# Mutating an antibody Fv against a biotinyl-binding domain

The target is the biotinyl-binding domain of the biotin carboxyl carrier protein of acetyl-CoA carboxylase from *Pseudomonas aeruginosa*.

Target sequence: GNVVRSPMVGTFYRAASPTSANFVEVGQSVKKGDILCIVEAMKMMNHIEAEVSGTIESILVENGQPVEFDQPLFTIV

Starting Fv, heavy and light chains: VH: QVQLVQSGAEVKKPGSSVKVSCKASGGTFSTYAIHWVRQAPGQGLEWIGRIWPLDDYTNYNQKFKGRATITADKSTSTAYMELSSLRSEDTAVYYCARVDYGSIYYLEYWGQGTLVTVSS VL: QIQLTQSPSSLSASVGDRVTITCSASSSIYAVYWYQQKPGKAPKAWIYYTSNLQSGVPSRFSGSGSGTDYTLTISSLQPEDFATYYCQQIFSLPRTFGGGTKVEIK

Predicted structure:
Amino acid sequence: GNVVRSPMVGTFYRAASPTSANFVEVGQSVKKGDILCIVEAMKMMNHIEAEVSGTIESILVENGQPVEFDQPLFTIV
Amino acid sequence: QVQLVQSGAEVKKPGSSVKVSCKASGGTFSTYAIHWVRQAPGQGLEWIGRIWPLDDYTNYNQKFKGRATITADKSTSTAYMELSSLRSEDTAVYYCARVDYGSIYYLEYWGQGTLVTVSS
Amino acid sequence: QIQLTQSPSSLSASVGDRVTITCSASSSIYAVYWYQQKPGKAPKAWIYYTSNLQSGVPSRFSGSGSGTDYTLTISSLQPEDFATYYCQQIFSLPRTFGGGTKVEIK
């Protein structure tokens, strides 16, 4: 399957805000370009988009967790 | 708790290769990178590269010019670093290390180190 | 790629002294990560993302800085603080470390 990786060191967020619904859940279908999460670095919010269409198989990092460059975030099948 | 246990010290001749192992226990192996760092006697720390065992994705410090090969075996939770065409300057303690992103943002676990001595 | 220059390379100080170690980056970065290493042992994660103390690190340690200039400060040096301290950046590959600062206690 496809592995979605962080393009930077930052903090992984599953939603646009603490009160917003998560962008995706395990088992959800996504299309190329759909927003999957945010990685925040130095107050800059970076939307991470699906590069392929498919179904979210796993979410590999928890909300609010730090991630590093190239860290796996999702698997899409 | 994550523990990293490395293979024992090695003495090598110039021009040969060495392969150091790093067995991880505790926590999830496949989703966290294993980094390799070396320290020559009396010197500082130098990053060699890393592997993400999930899909064997690797990154290398170009200084090693393709001499380093980092691999992982998920079935044994073990990462390996092979350094070829050894020179006396490669004499160092080689460490594996892992970042844990759980409740501690940048807790890095380190192996005990493996001394590799390259001498004629 | 990004070089980190630590200063001083070594220092001797008395118990109770305030000690400051600097780490200068060759280009702007978002943060540094500090490690403590005692002789014969692997480095330990000490301060992450510039100013956050790792669990178990005494409150006499602090970190600060931004851009190219970062510091680690020990407010009141203790005998157990004898070690070499390294800064690291992780924002550009290869990851790079400073040359280290050896702290000796007289």

All structures and outcomes here are computed, and none has been tested by experiment. Residues are numbered sequentially along each chain, not by an antibody scheme.

The site spans target strand residues V3, R5, Q65, P66, V67 and T75, and target loop residues V9, M42, L60 to E62, and E68 to P72. It mixes hydrophobic side chains with polar and charged ones, the charges mostly negative. Each variant is built on and compared with the best design so far, the incumbent. The first incumbent is the starting Fv, which cannot be placed reliably on the target.

## Heavy G102Y+Y105L

Both mutations lie in CDR-H3. Without a dependable starting pose, the old residues have no assignable contacts. Following the change, the complex is predicted to be more stable, and the variant becomes the incumbent.

Heavy L105 rests against target P66, V67 and E68, while heavy Y102 grazes target E62. Leucine plausibly suits the nonpolar proline and valine, though the two mutations share the credit.

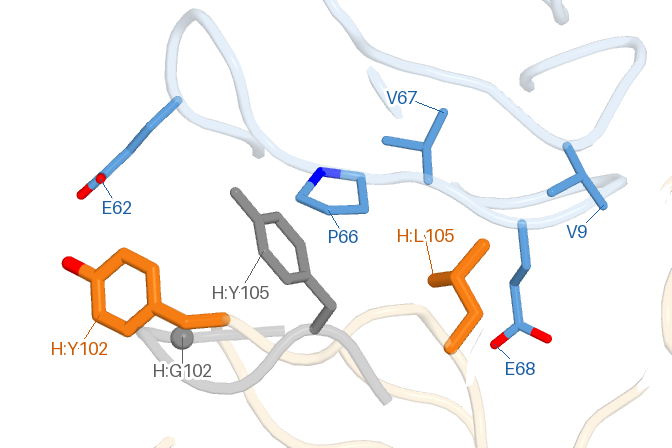
Heavy G102Y+Y105L, with the old binder laid onto the new pose, shows old side chains in gray, new ones in orange, and target V9, E62, P66, V67 and E68 in blue. Here and below, any dashes link polar atoms that lie close in one sampled model; the text goes by what most predictions agree on, which may be fewer bonds.

## Heavy Y102G+L105Y and light I90V

This variant reverses both heavy mutations and shortens light I90, a CDR-L3 residue that brushes target V9. Its predicted binding is judged far worse than that of the incumbent, which stays.

The pose becomes uncertain again. Since this is simply the starting Fv plus light I90V, the valine alone evidently cannot settle the complex.

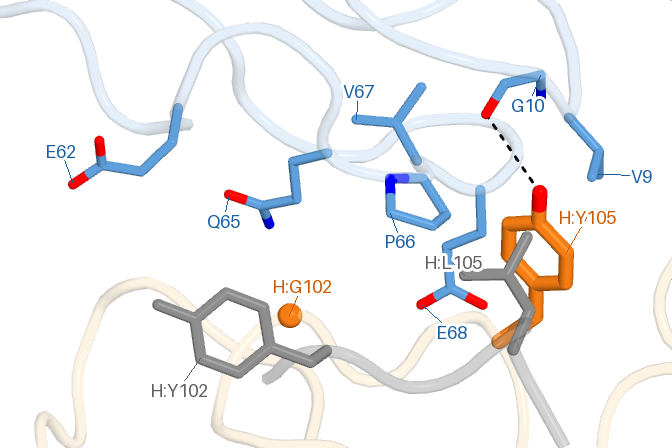
Heavy Y102G+L105Y is shown near target V9, E62 and Q65 to E68.

## Heavy L54W

In CDR-H2, heavy L54 sits against target V3 and P72. Relative to the incumbent, tryptophan greatly weakens the modelled association and is dropped.

No trustworthy pose remains, so contacts cannot explain the loss. The indole may be too large for a spot that accommodates leucine.

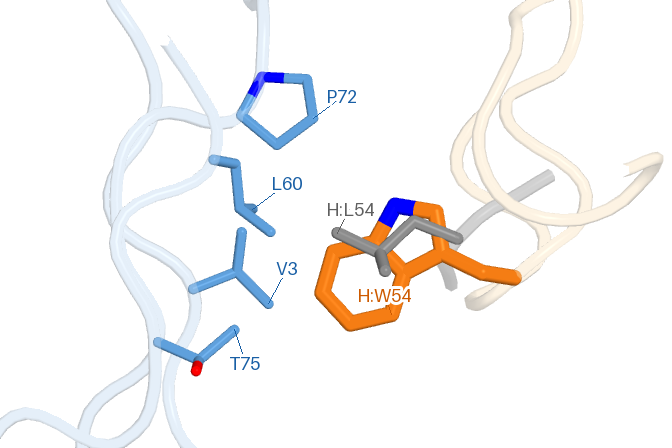
Heavy L54W is shown with target V3, L60, P72 and T75.

## Heavy E108Q and light Y30D+F91Y

Heavy E108 in CDR-H3 has no lasting target contact. Light Y30 in CDR-L1 lies against target M42, and light F91 in CDR-L3 against target V9. The variant is predicted to bind more tightly than the incumbent and replaces it.

Light Y91 takes over target M42, while light D30 only skims target V9. Aromatic rings pair well with methionine, which may help, but none of these mutations is tested alone.

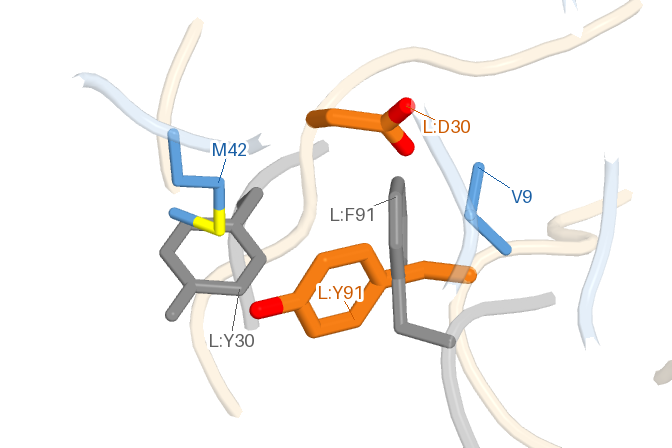
Light Y30D+F91Y is shown with target V9 and M42.

## Heavy V99R+I104G

Neither of these CDR-H3 residues touches the target consistently. When the mutations are introduced, the computed complex is tighter, and both are carried forward.

Heavy R99 hydrogen-bonds to target Q71 and the backbone of target P66, which heavy G104 just reaches. Heavy L105 picks up packing against target E68, while heavy D55 loses its contact with target V3. Arginine probably helps by delivering hydrogen-bond donors across a gap that valine cannot span, and glycine may let the loop adjust.

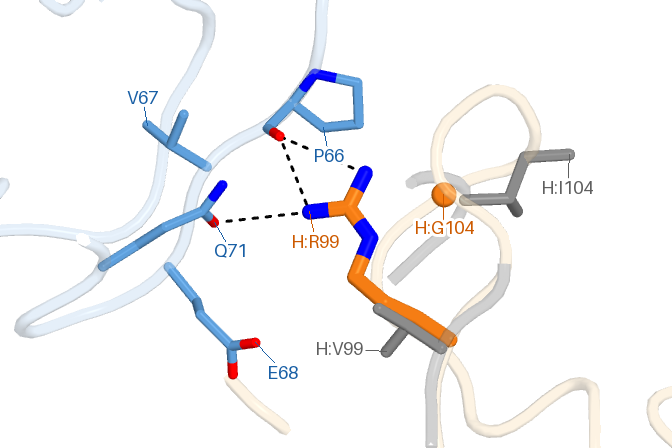
Heavy V99R+I104G is shown with target P66, V67, E68 and Q71.

## Heavy Y102G+L105G and light D30Y

In the current incumbent, heavy Y102 hydrogen-bonds to target E62, heavy L105 covers target P66 to E68, and light D30 leans on target M42. With these mutations present, predicted binding appears diminished, and the incumbent stands.

Heavy G102 scarcely reaches target Q65, heavy G105 holds nothing steadily, and light Y30 keeps the methionine contact. Heavy R99 and N59 lose their hydrogen bonds to the target. New contacts, including a salt bridge from heavy R50 to target D70, apparently do not compensate. Stripping side chains from CDR-H3 likely costs packing and loosens the loop.

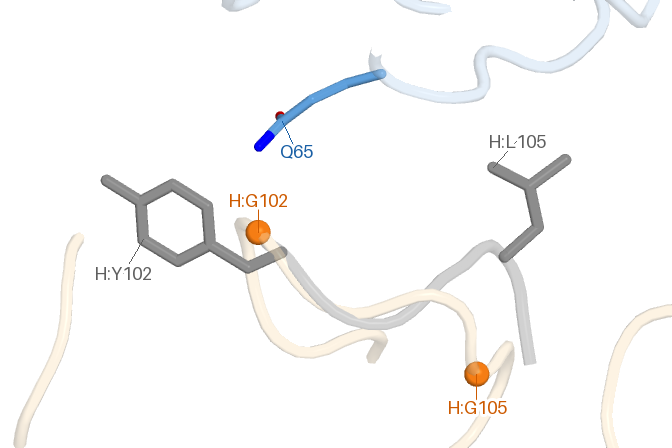
Heavy Y102G+L105G is shown with target Q65, the old binder laid onto the new pose.

## Heavy Y106Q

Heavy Y106 in CDR-H3 makes no persistent contact with the target. Following its change to glutamine, the modelled complex is more stable, giving a new incumbent.

The glutamine has no steady partner either. Elsewhere, light L93 gains packing against target F69, and heavy R99 loses its bond to the target P66 backbone. The benefit seems indirect, and the contacts do not clearly explain it.

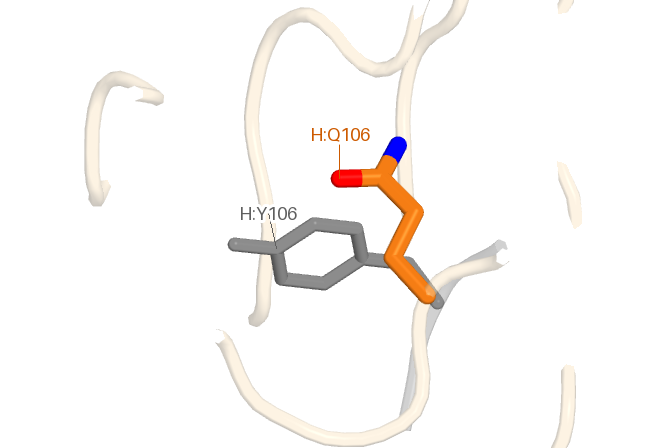
Heavy Y106Q is shown with no target residue close enough to draw.

## Heavy T28S

Heavy T28 in CDR-H1 has no regular partner on the target, and serine removes just a methyl group. Predicted binding is judged about equivalent, so the incumbent keeps threonine.

Serine also stays out of the interface, which probably explains the indifference.

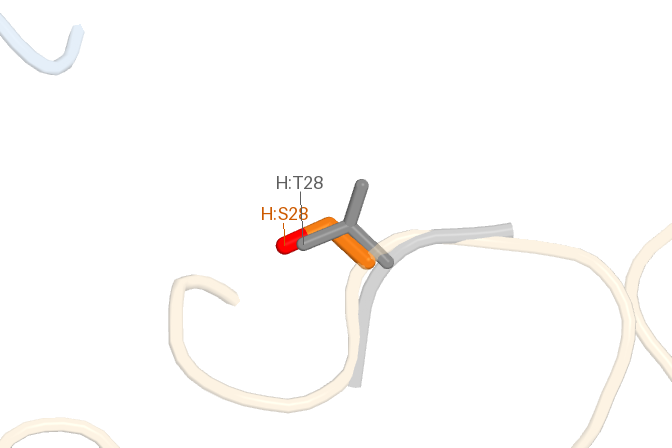
Heavy T28S is shown with no target residue within drawing range.

## Heavy D55Y

Heavy D55 in CDR-H2 now touches target V3 and forms a salt bridge with target R5. Relative to the incumbent, tyrosine sharply weakens the predicted association and is not kept.

Heavy Y55 hydrogen-bonds to target S58 and T75 and lies against target L60 and T75. Its neighbors change partners too: heavy L54 leaves target V3 and P72 for target L60, and heavy W52 loses target D70. Although heavy Y57 gains a hydrogen bond to target R5, the new contacts seem a poor trade for the charge pair and the loop's former packing.

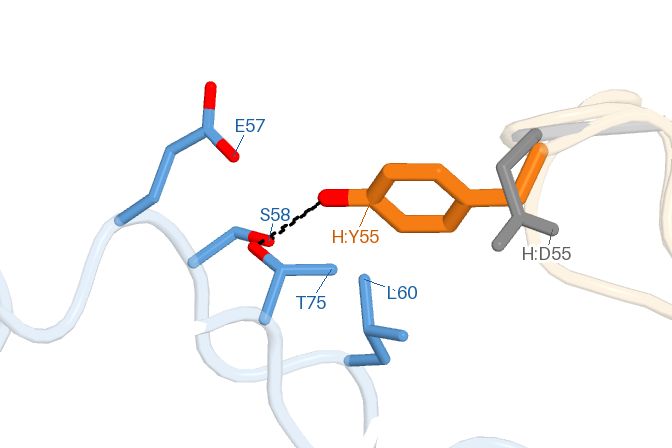
Heavy D55Y is shown with target E57, S58, L60 and T75, the old binder laid onto the new pose.

## Light I90V

Light I90 makes only glancing contact with target V9 and E68. With valine here as the sole mutation, the variant is expected to bind more tightly, and it becomes the incumbent.

Light V90 still only brushes target V9, but heavy R99 gains a salt bridge with target E68 and heavy L105 now reaches target V9. The smaller side chain may give CDR-H3 room to settle. This mutation earlier belonged to a much poorer variant, so a group's outcome need not describe each member.

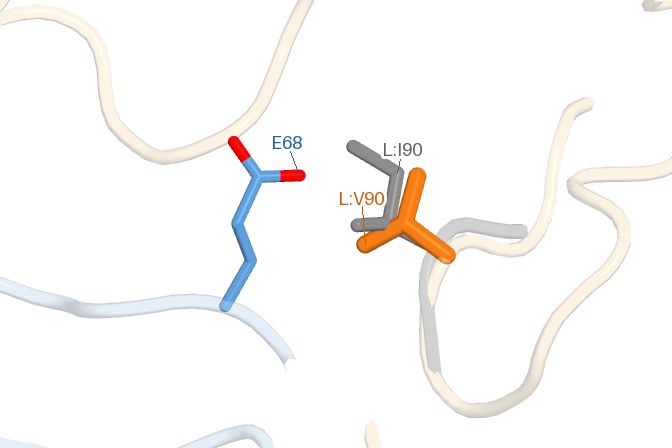
Light I90V is shown with target E68.

## Heavy L54F

Heavy L54 still rests on target V3 and P72. When phenylalanine is introduced, the computed complex is weaker, so leucine stays.

The ring keeps target V3 but exchanges target P72 for L60 and T75. Heavy Y101 still hydrogen-bonds to target E62, though no longer to its backbone. Together with the tryptophan result, this suggests that leucine fits beside the proline better than a bulkier aromatic group does.

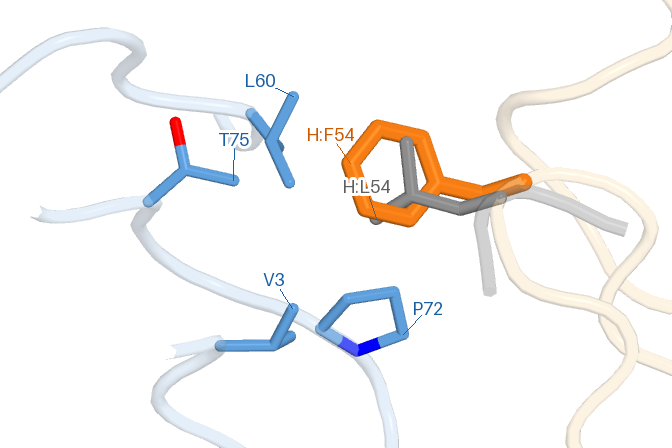
Heavy L54F is shown with target V3, L60, P72 and T75.

## Heavy Y57I and light S92N

Heavy Y57 in CDR-H2 lies against target R5 and D70 and hydrogen-bonds to the latter. Light S92 in CDR-L3 has no stable contact. With both mutations present, modelled binding appears reduced, and neither is kept.

Heavy I57 retains only target R5, and light N92 remains unengaged. Losing target D70 is the likely cost, since isoleucine has neither tyrosine's reach nor its hydroxyl.

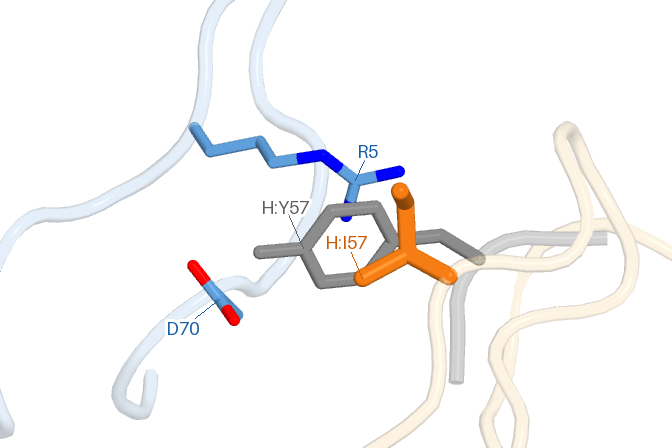
Heavy Y57I is shown with target R5 and D70.

## Heavy Y101L and light Y91M

Heavy Y101 in CDR-H3 hydrogen-bonds to the target E62 backbone and presses against target E62 and Q65. Light Y91 contacts target M42. The variant is predicted to bind less tightly than the incumbent and is set aside.

Heavy L101 merely grazes target Q65, as light M91 does target V9. Heavy L54 also loses target V3, and heavy R99 its salt bridge. Either missing ring could account for the decline.

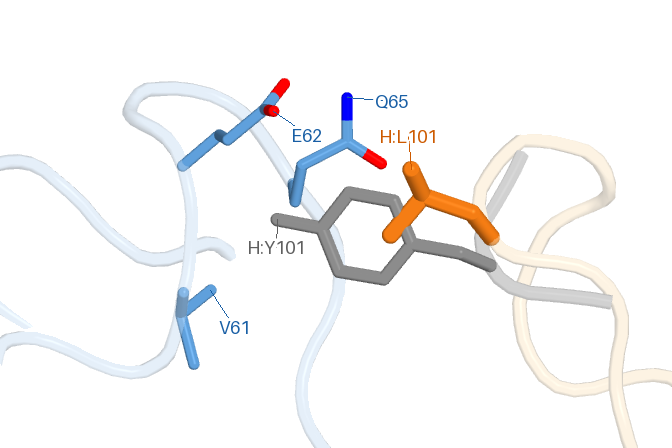
Heavy Y101L is shown with target V61, E62 and Q65.

## Heavy Y57I+Y102T

Heavy Y57 engages target R5 and D70 as before, while heavy Y102 now rests on target Q65. Following these mutations, the complex is predicted to be less stable, and the incumbent remains.

Heavy I57 again gives up target D70. Heavy T102 finds no consistent partner, and neighboring heavy Y101 loses its hold on target E62. Tyrosine at heavy 102 may help position that neighbor, but its effect is not isolated.

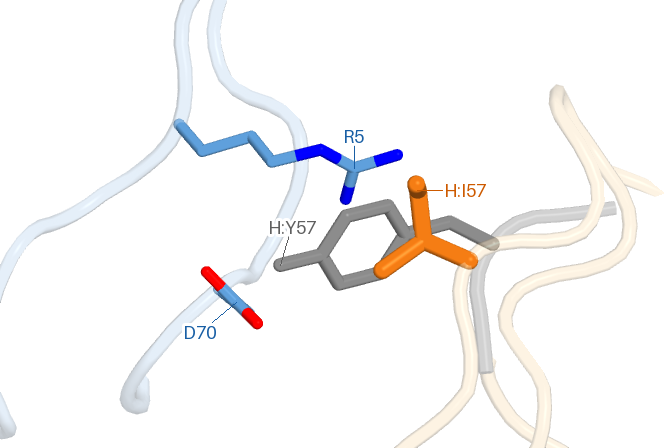
Heavy Y57I is shown beside target R5 and D70.

## The resulting design and what the target wants

The best design carries heavy V99R+G102Y+I104G+Y105L+Y106Q+E108Q and light Y30D+I90V+F91Y. It is predicted to bind far better than the starting Fv, and its interface is modelled with confidence.

Final Fv: VH: QVQLVQSGAEVKKPGSSVKVSCKASGGTFSTYAIHWVRQAPGQGLEWIGRIWPLDDYTNYNQKFKGRATITADKSTSTAYMELSSLRSEDTAVYYCARRDYYSGLQLQYWGQGTLVTVSS VL: QIQLTQSPSSLSASVGDRVTITCSASSSIDAVYWYQQKPGKAPKAWIYYTSNLQSGVPSRFSGSGSGTDYTLTISSLQPEDFATYYCQQVYSLPRTFGGGTKVEIK

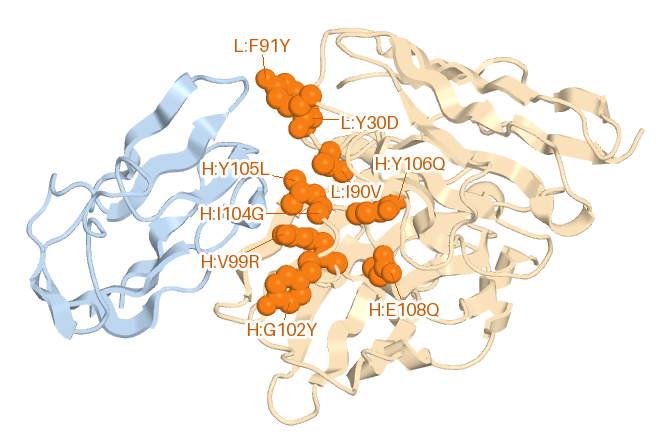
The whole final complex shows the target in pale blue and the binder in pale orange, with side chains that differ from the start as orange spheres.

The predictions favor positive charge around target E68, supplied by heavy R50, heavy R99 and light R95. In CDR-H3, they favor leucine at heavy 105 over target V9 and P66 to E68, and tyrosines at heavy 101 and 102 along target E62 and Q65.

In CDR-H2, the favored arrangement has aliphatic heavy L54 on target V3 and P72, acidic heavy D55 opposite target R5, and hydrogen-bonding heavy Y57 and N59 at target D70. Heavy W52 adds broad packing over target E68 and D70 to P72. Light Y91 and L93 cover hydrophobic target M42 and F69, while light V90 and heavy Q106 seem to help indirectly.

The predictions argue against aromatic rings at heavy 54 or 55. Less directly, because those mutations come in groups, they also argue against replacing heavy L105 or the contacting tyrosines.